Researcher: The target is a Nudix hydrolase domain-containing protein from Melissococcus plutonius.

Target sequence: MINKVAALILKDSHLLVVKKKKNKTHFILPGGKIEIGELPKEALIRELLEEVSLSIQEDKLNYLLDFTVKSQFSEDRLNTTLYYLNSEVDYDGVCPDNEIDSLKWINVNHYNASELDSGILCYGIPEAKKILGEKENESR

Starting binder sequence: SHLSKEEKMELARERLKELGKEKGVGITEQQIENLLEAFKDMSLKEIYEAIPAVIESMAEELQ

This is the structural model for those sequences.
Amino acid sequence: MINKVAALILKDSHLLVVKKKKNKTHFILPGGKIEIGELPKEALIRELLEEVSLSIQEDKLNYLLDFTVKSQFSEDRLNTTLYYLNSEVDYDGVCPDNEIDSLKWINVNHYNASELDSGILCYGIPEAKKILGEKENESR
Amino acid sequence: SHLSKEEKMELARERLKELGKEKGVGITEQQIENLLEAFKDMSLKEIYEAIPAVIESMAEELQ
Repeated sequence: MINKVAALILKDSHLLVVKKKKNKTHFILPGGKIEIGELPKEALIRELLEEVSLSIQEDKLNYLLDFTVKSQFSEDRLNTTLYYLNSEVDYDGVCPDNEIDSLKWINVNHYNASELDSGILCYGIPEAKKILGEKENESR
Repeated sequence: SHLSKEEKMELARERLKELGKEKGVGITEQQIENLLEAFKDMSLKEIYEAIPAVIESMAEELQ
């Protein structure tokens, strides 16, 4: 079982996604593996600082859900714990580190699905729309 | 030939299940539904081009 954490970072209707240098095919949510001795929120705080230069405190992270990618033929699993970052993020300070190829703020109501990974498509965008209270003006 | 939206989504569902099985990824029905919603405004050609990369990303995380 591999355990990861990820962040849902919203500014208005835009969601922050990253593309890592080792996998330049799809954008993913910011985050990474939980290391030995780390609690999930500690891991995410470390990853946000490393990946997108965001320094945040633990009380800004609000649990949303867990999701799992499973092997059809074995017990192999990857579990991701997803947190919402409840903070006024200054996106001018967001910048990639050496592991990140690029950053993008995608519009949750108008995006290119072919460039986004399953975590963003299956969970990130639906959760972002719930948080934004998508009762008005959603594009289809 | 012309496909209805429902026929397009059913073909996409079948392709997701087929390729998930080929790559050894246990895709849940909820994950399939969420992917179909994300694909709803794409052409079938665009969907078929996106599905292999999405499935491969899931499979690589298991390795």

Modeller: All structures and binding effects here are predictions rather than measurements, and they may be mistaken.

Researcher: What does L62I do in the binder's third helix?

Modeller: The predicted effect is neutral. Leucine rests against the target's V69, K70, S71 and R77, and isoleucine keeps all but R77. Binder K21 also leaves target Q72. A similar hydrophobic side chain seems adequate here, but the starting design remains the incumbent.

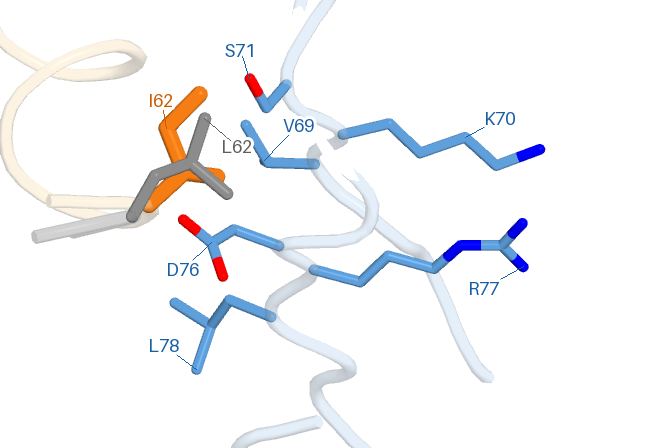
L62I near target V69, K70, S71 and R77, with the old side chain gray, the new one orange and target residues blue. Here and below, any dashes link polar atoms that lie close in one sampled model; the discussion ignores those that don't recur across predictions.

Researcher: And A38M, in the second helix?

Modeller: This design is predicted to bind much more weakly and is dropped. Alanine sits against target L121, whereas with methionine the binder has no reliable placement. The longer side chain may not fit, though that is only an inference.

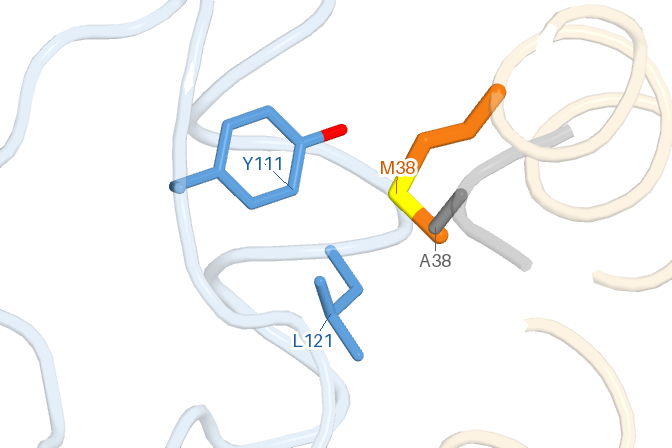
A38M beside target Y111 and L121.

Researcher: What about N34T/K40G, both in that same helix?

Modeller: The predicted effect is negative, so the incumbent stays. Binder N34 lies against target C122 and hydrogen bonds to its backbone, while K40 has no lasting target contact. The new complex is too uncertain to interpret. Threonine might not reach that backbone, or glycine might loosen the helix.

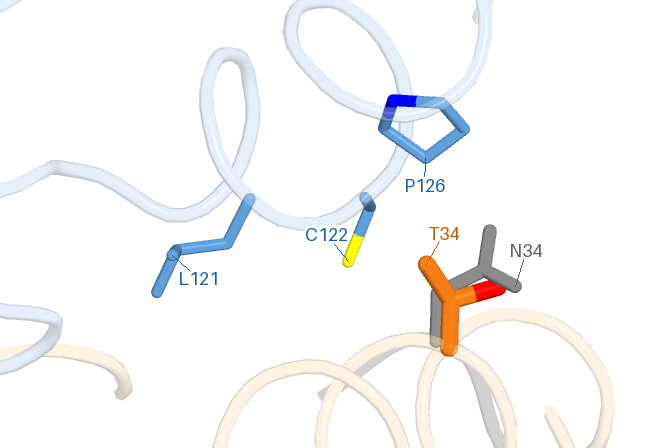
N34T with target L121, C122 and P126.

Researcher: How does A53S fare in the third helix?

Modeller: It is predicted to bind much more tightly and becomes the incumbent. Alanine only grazes target H26. Serine hydrogen bonds to H26 through both side chain and backbone, and it nestles against target S114 and bonds to its backbone. Binder V54 gains contact with target L121, although A38 and A50 lose theirs with L121 and S114. A small hydroxyl apparently reaches polar partners that a methyl group cannot satisfy.

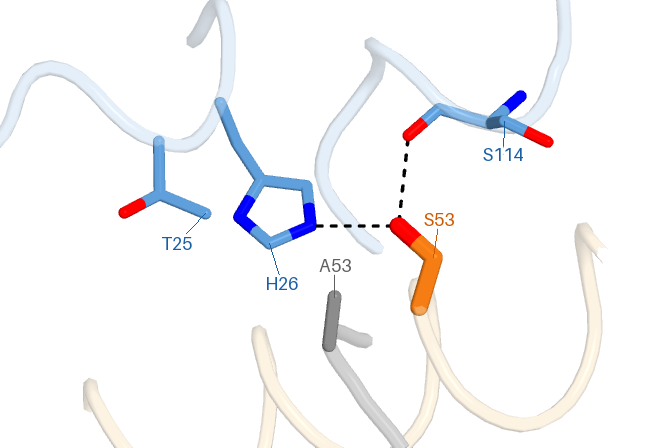
A53S with target T25, H26 and S114.

Researcher: With S53 in place, what does V54E/L62T do?

Modeller: The predicted effect is strongly negative, and neither substitution is kept. Binder V54 fits against target S118 and L121, and glutamate trades that packing for a hydrogen bond to the S118 backbone. Threonine at 62 keeps only target V69 from leucine's broad patch. Both substitutions sacrifice hydrophobic contact, a plausible cause, but their shares cannot be separated.

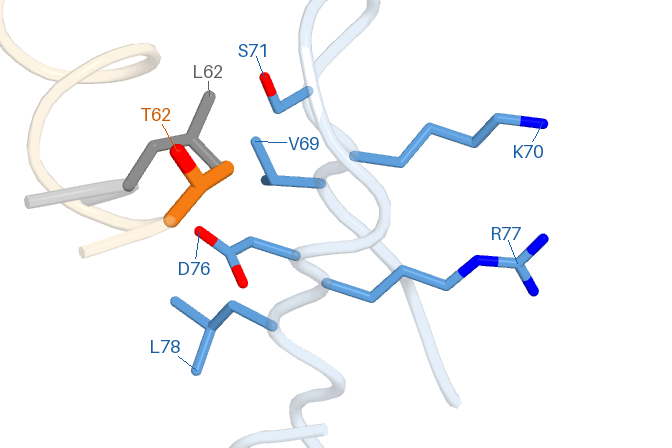
L62T with target V69, K70, S71 and R77.

Researcher: What happens with G26P/E61K?

Modeller: Predicted binding is far weaker, so the incumbent stands. In the binder's loop, G26 pairs backbone to backbone with target K70. In the third helix, E61 touches target L78 and lies near the similarly charged D117. Lysine might relieve that repulsion, but proline lacks a backbone NH and could disrupt the loop pairing. No dependable arrangement emerges, so the cause stays open.

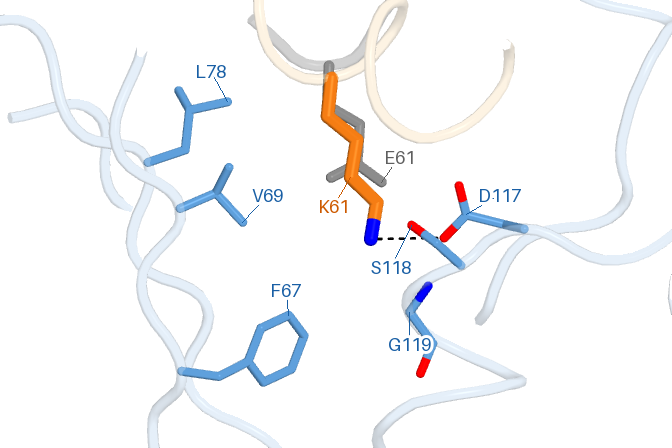
E61K near target V69, L78 and D117.

Researcher: And S57T/E60N, in the third helix?

Modeller: The predicted effect is negative by a wide margin, and the pair is dropped. Threonine preserves serine's contacts with target H26 and D117 and its hydrogen bond to the S118 backbone. Asparagine loses glutamate's hydrogen bond to target N23, and binder S53 loses its backbone bond to H26. The added methyl may disturb this polar cluster, but neither substitution is isolated.

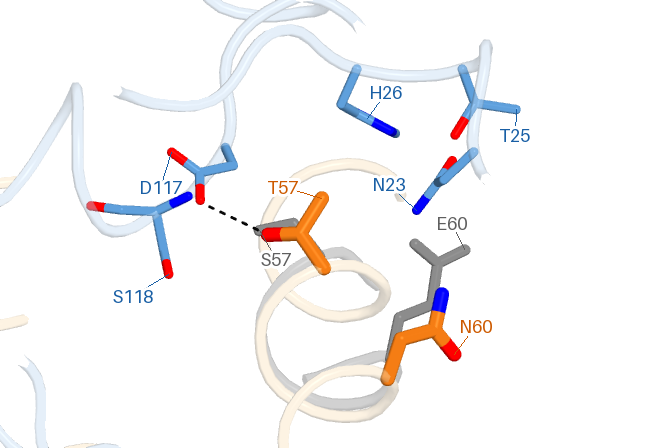
S57T/E60N with target N23, H26, D117 and S118.

Researcher: What comes of V25I/Q31P?

Modeller: The design is predicted to bind much more weakly and is set aside. In the loop, isoleucine gains a backbone hydrogen bond to target Q72, which valine only brushes. In the second helix, glutamine lies against target C122 and Y123 and hydrogen bonds to Y123 and the T68 backbone. Proline loses those bonds and most of the packing, and may distort the helix, making it the likelier cause.

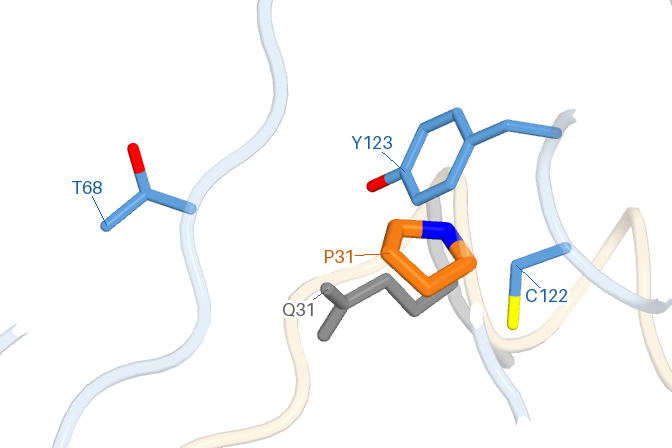
Q31P with target T68, C122 and Y123.

Researcher: What about N34D alone?

Modeller: It has a large negative predicted effect and is not kept. Aspartate still touches target C122 but loses the hydrogen bond to its backbone, and nearby contacts with target L121 rearrange. Asparagine's amide can donate to a backbone carbonyl, whereas a similarly sized carboxylate cannot. That missing donor probably matters, though the new charge may too.

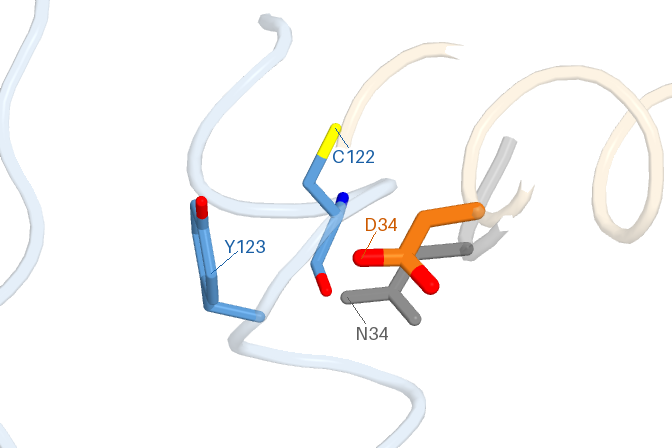
N34D beside target C122 and Y123.

Researcher: And its neighbour, L35G?

Modeller: Predicted binding weakens sharply, leaving the incumbent in place. Leucine covers target L121 and C122, while glycine scarcely reaches C122. Binder Q31 also loses its contact with C122 and its hydrogen bond to target Y123. Removing the side chain probably leaves a hydrophobic gap and makes the helix less stable.

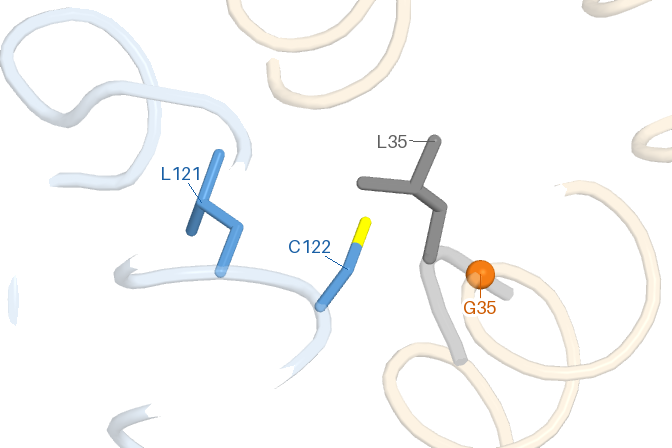
L35G with target L121 and C122.

Researcher: What does K21S do in the first helix?

Modeller: The predicted effect is negligible, so K21 stays. In the incumbent, lysine only skims target Q72 and F73, and serine does the same. Neither length nor charge appears to count for much at this edge.

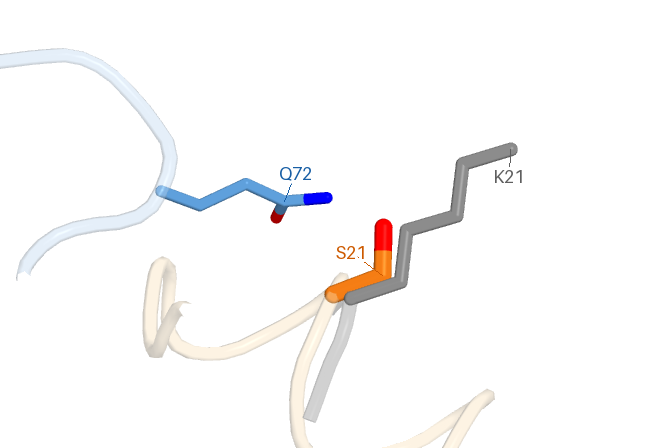
K21S near target Q72.

Researcher: How about G26E/Q31E?

Modeller: The predicted effect is positive, and this design becomes the incumbent. Binder E26 retains the backbone pairing with target K70 and adds side-chain contact with it, where opposite charges could help. E31 gives up the bond to the target's T68 backbone but keeps its packing on C122 and Y123 and its hydrogen bond to Y123. Binder V25 gains a backbone bond to target Q72, and N34 reaches target P126. The credit belongs to the pair.

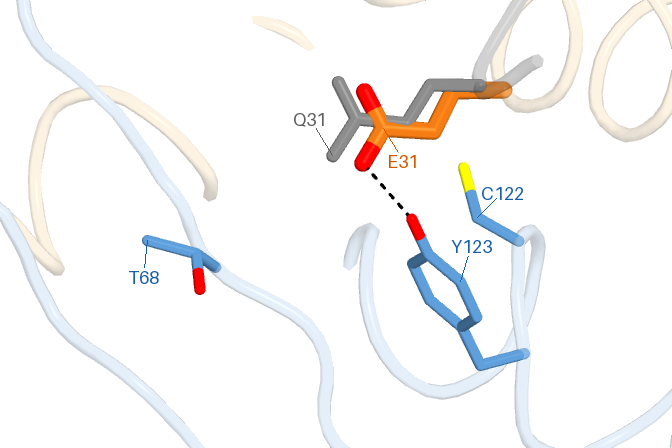
Q31E with target T68, C122 and Y123.

Researcher: Building on that, what does G24F/E31V give?

Modeller: It is predicted to bind far more weakly and is discarded. In the loop, phenylalanine keeps glycine's backbone pairing with target Q72 and adds contact with F73. Valine at 31, however, hardly reaches target C122 and Y123 and cannot hydrogen bond through its side chain. Binder V25 also loses its bond to Q72. These losses may outweigh the aromatic contact, and either substitution could contribute.

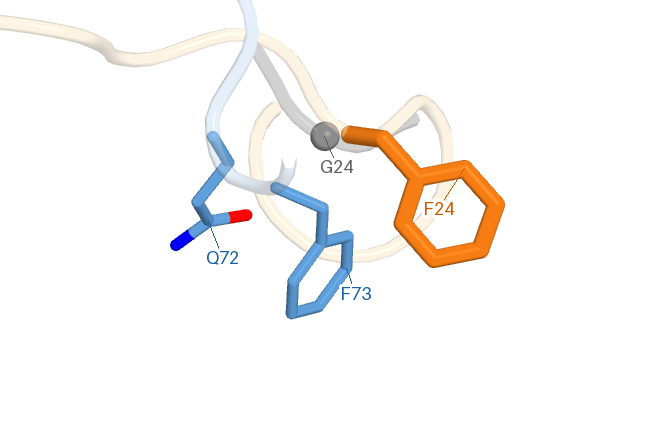
G24F beside target Q72 and F73.

Researcher: And E49K, in the third helix?

Modeller: Predicted binding is essentially unchanged, so E49 remains. Glutamate has no persistent target contact, and lysine merely grazes target S114. The position seems too peripheral for a charge reversal to matter.

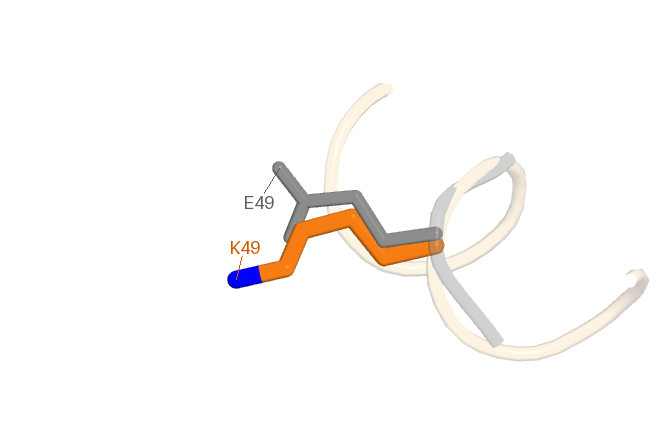
E49K, with no target residue close enough to be drawn.

Researcher: What does E60D do?

Modeller: The predicted effect is neutral, and the incumbent is retained. Glutamate hydrogen bonds to target N23, which the shorter aspartate only brushes. That bond therefore looks dispensable, and its loss alone is unlikely to explain the S57T/E60N result.

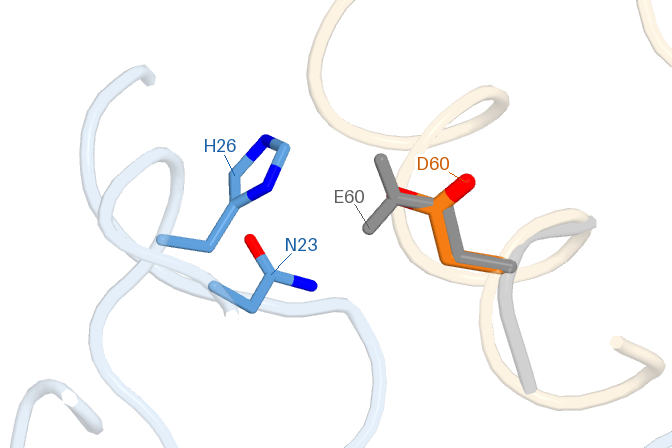
E60D with target N23 and H26.

Researcher: What about G24V/S53D?

Modeller: The predicted effect is strongly negative, and both are dropped. Valine keeps the backbone pairing with target Q72 and adds packing on Q72 and F73. Aspartate touches target H26 but loses serine's hydrogen bonds to H26 and S114. Binder S57 also loses its contacts with target H26, D117 and S118. Given the A53S result, disruption of this cluster is the likelier explanation, though a cost from replacing glycine remains possible.

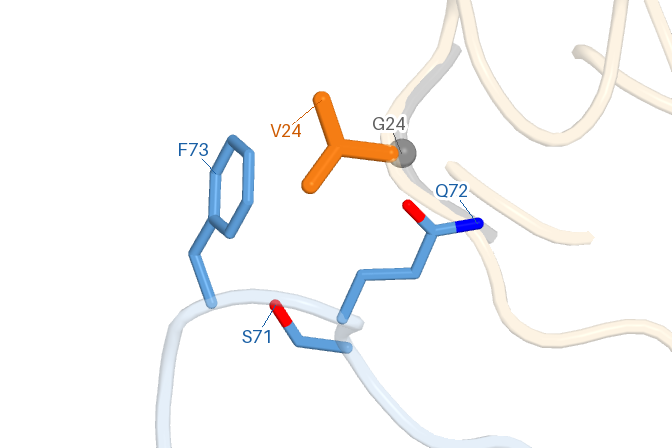
G24V with target S71, Q72 and F73.

Researcher: How does G20L/E31T compare?

Modeller: It is predicted to bind more weakly, so the incumbent holds. Position 20, in the first helix, hardly meets target Q72 as either glycine or leucine. Threonine keeps glutamate's packing on target C122 and Y123 and its bond to Y123, so the local contacts do not explain the decline. Farther away, binder S53 loses its backbone bond to target H26 and its bond to S114, perhaps reflecting a shift of the binder.

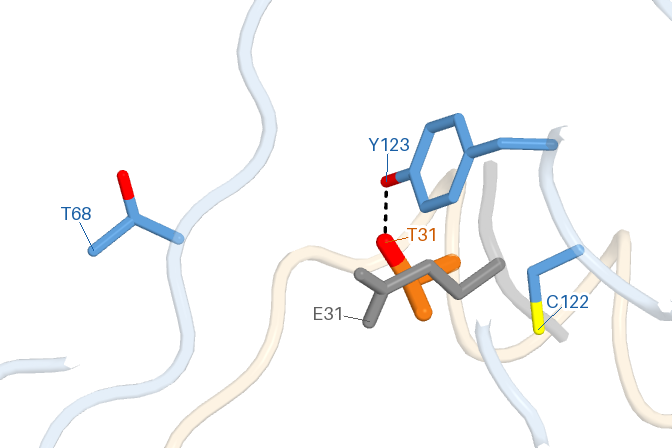
E31T with target T68, C122 and Y123.

Researcher: And V25T, in the loop?

Modeller: The predicted effect is negative, and valine stays. V25 makes a backbone hydrogen bond to target Q72, whereas threonine only lightly touches V69, K70 and Q72. The side chains have similar shapes, so the added polarity may alter how the loop sits.

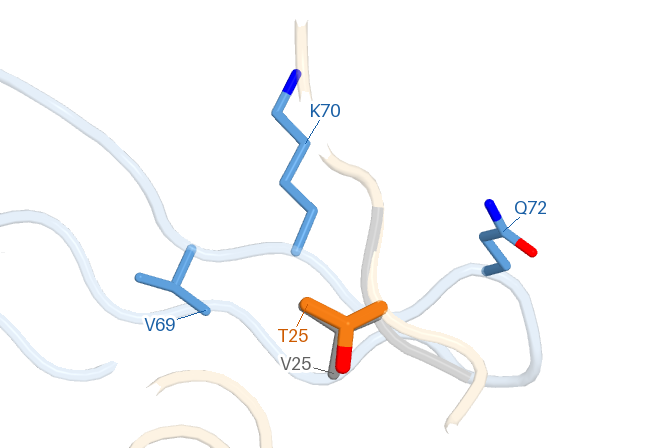
V25T with target V69, K70 and Q72.

Researcher: Which design is best overall?

Modeller: The one carrying G26E/Q31E/A53S. It is predicted to bind much more tightly than the start, and its interface is modelled with confidence.

Final binder sequence: SHLSKEEKMELARERLKELGKEKGVEITEQEIENLLEAFKDMSLKEIYEAIPSVIESMAEELQ

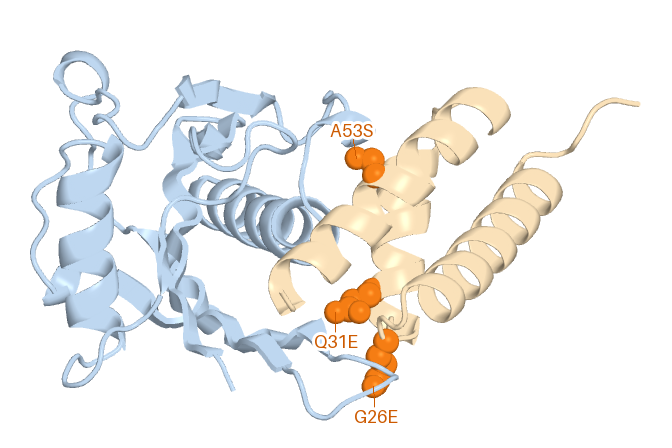
The whole final complex, with the target pale blue, the binder pale orange and side chains that differ from the start as orange spheres.

Researcher: What does this target want from a binder?

Modeller: The predictions favor a loop whose backbone, at positions 24 to 26, bonds to target K70 and Q72, with hydrophobic valine at 25. Glutamates at 26 and 31 are favored as a pair, with 31 hydrogen bonding to target Y123. Around target L121 and C122, they favor an amide donor at 34, leucine at 35 and a small residue at 38.

In the third helix, the clearest predicted gain comes from a small hydroxyl at 53, facing target H26 and S114. The best design also keeps serine at 57 and hydrophobic side chains at 54 and 62, against target S118 and the V69 patch respectively. Positions 21, 49 and 60 tolerate the changes tried.

The predictions argue against bulk at 38, aspartate at 34, glycine at 35 and threonine at 25. Less certainly, because they come with other substitutions, they disfavor proline at 26 or 31, short branched side chains at 31, and acidic residues at 53 or 54.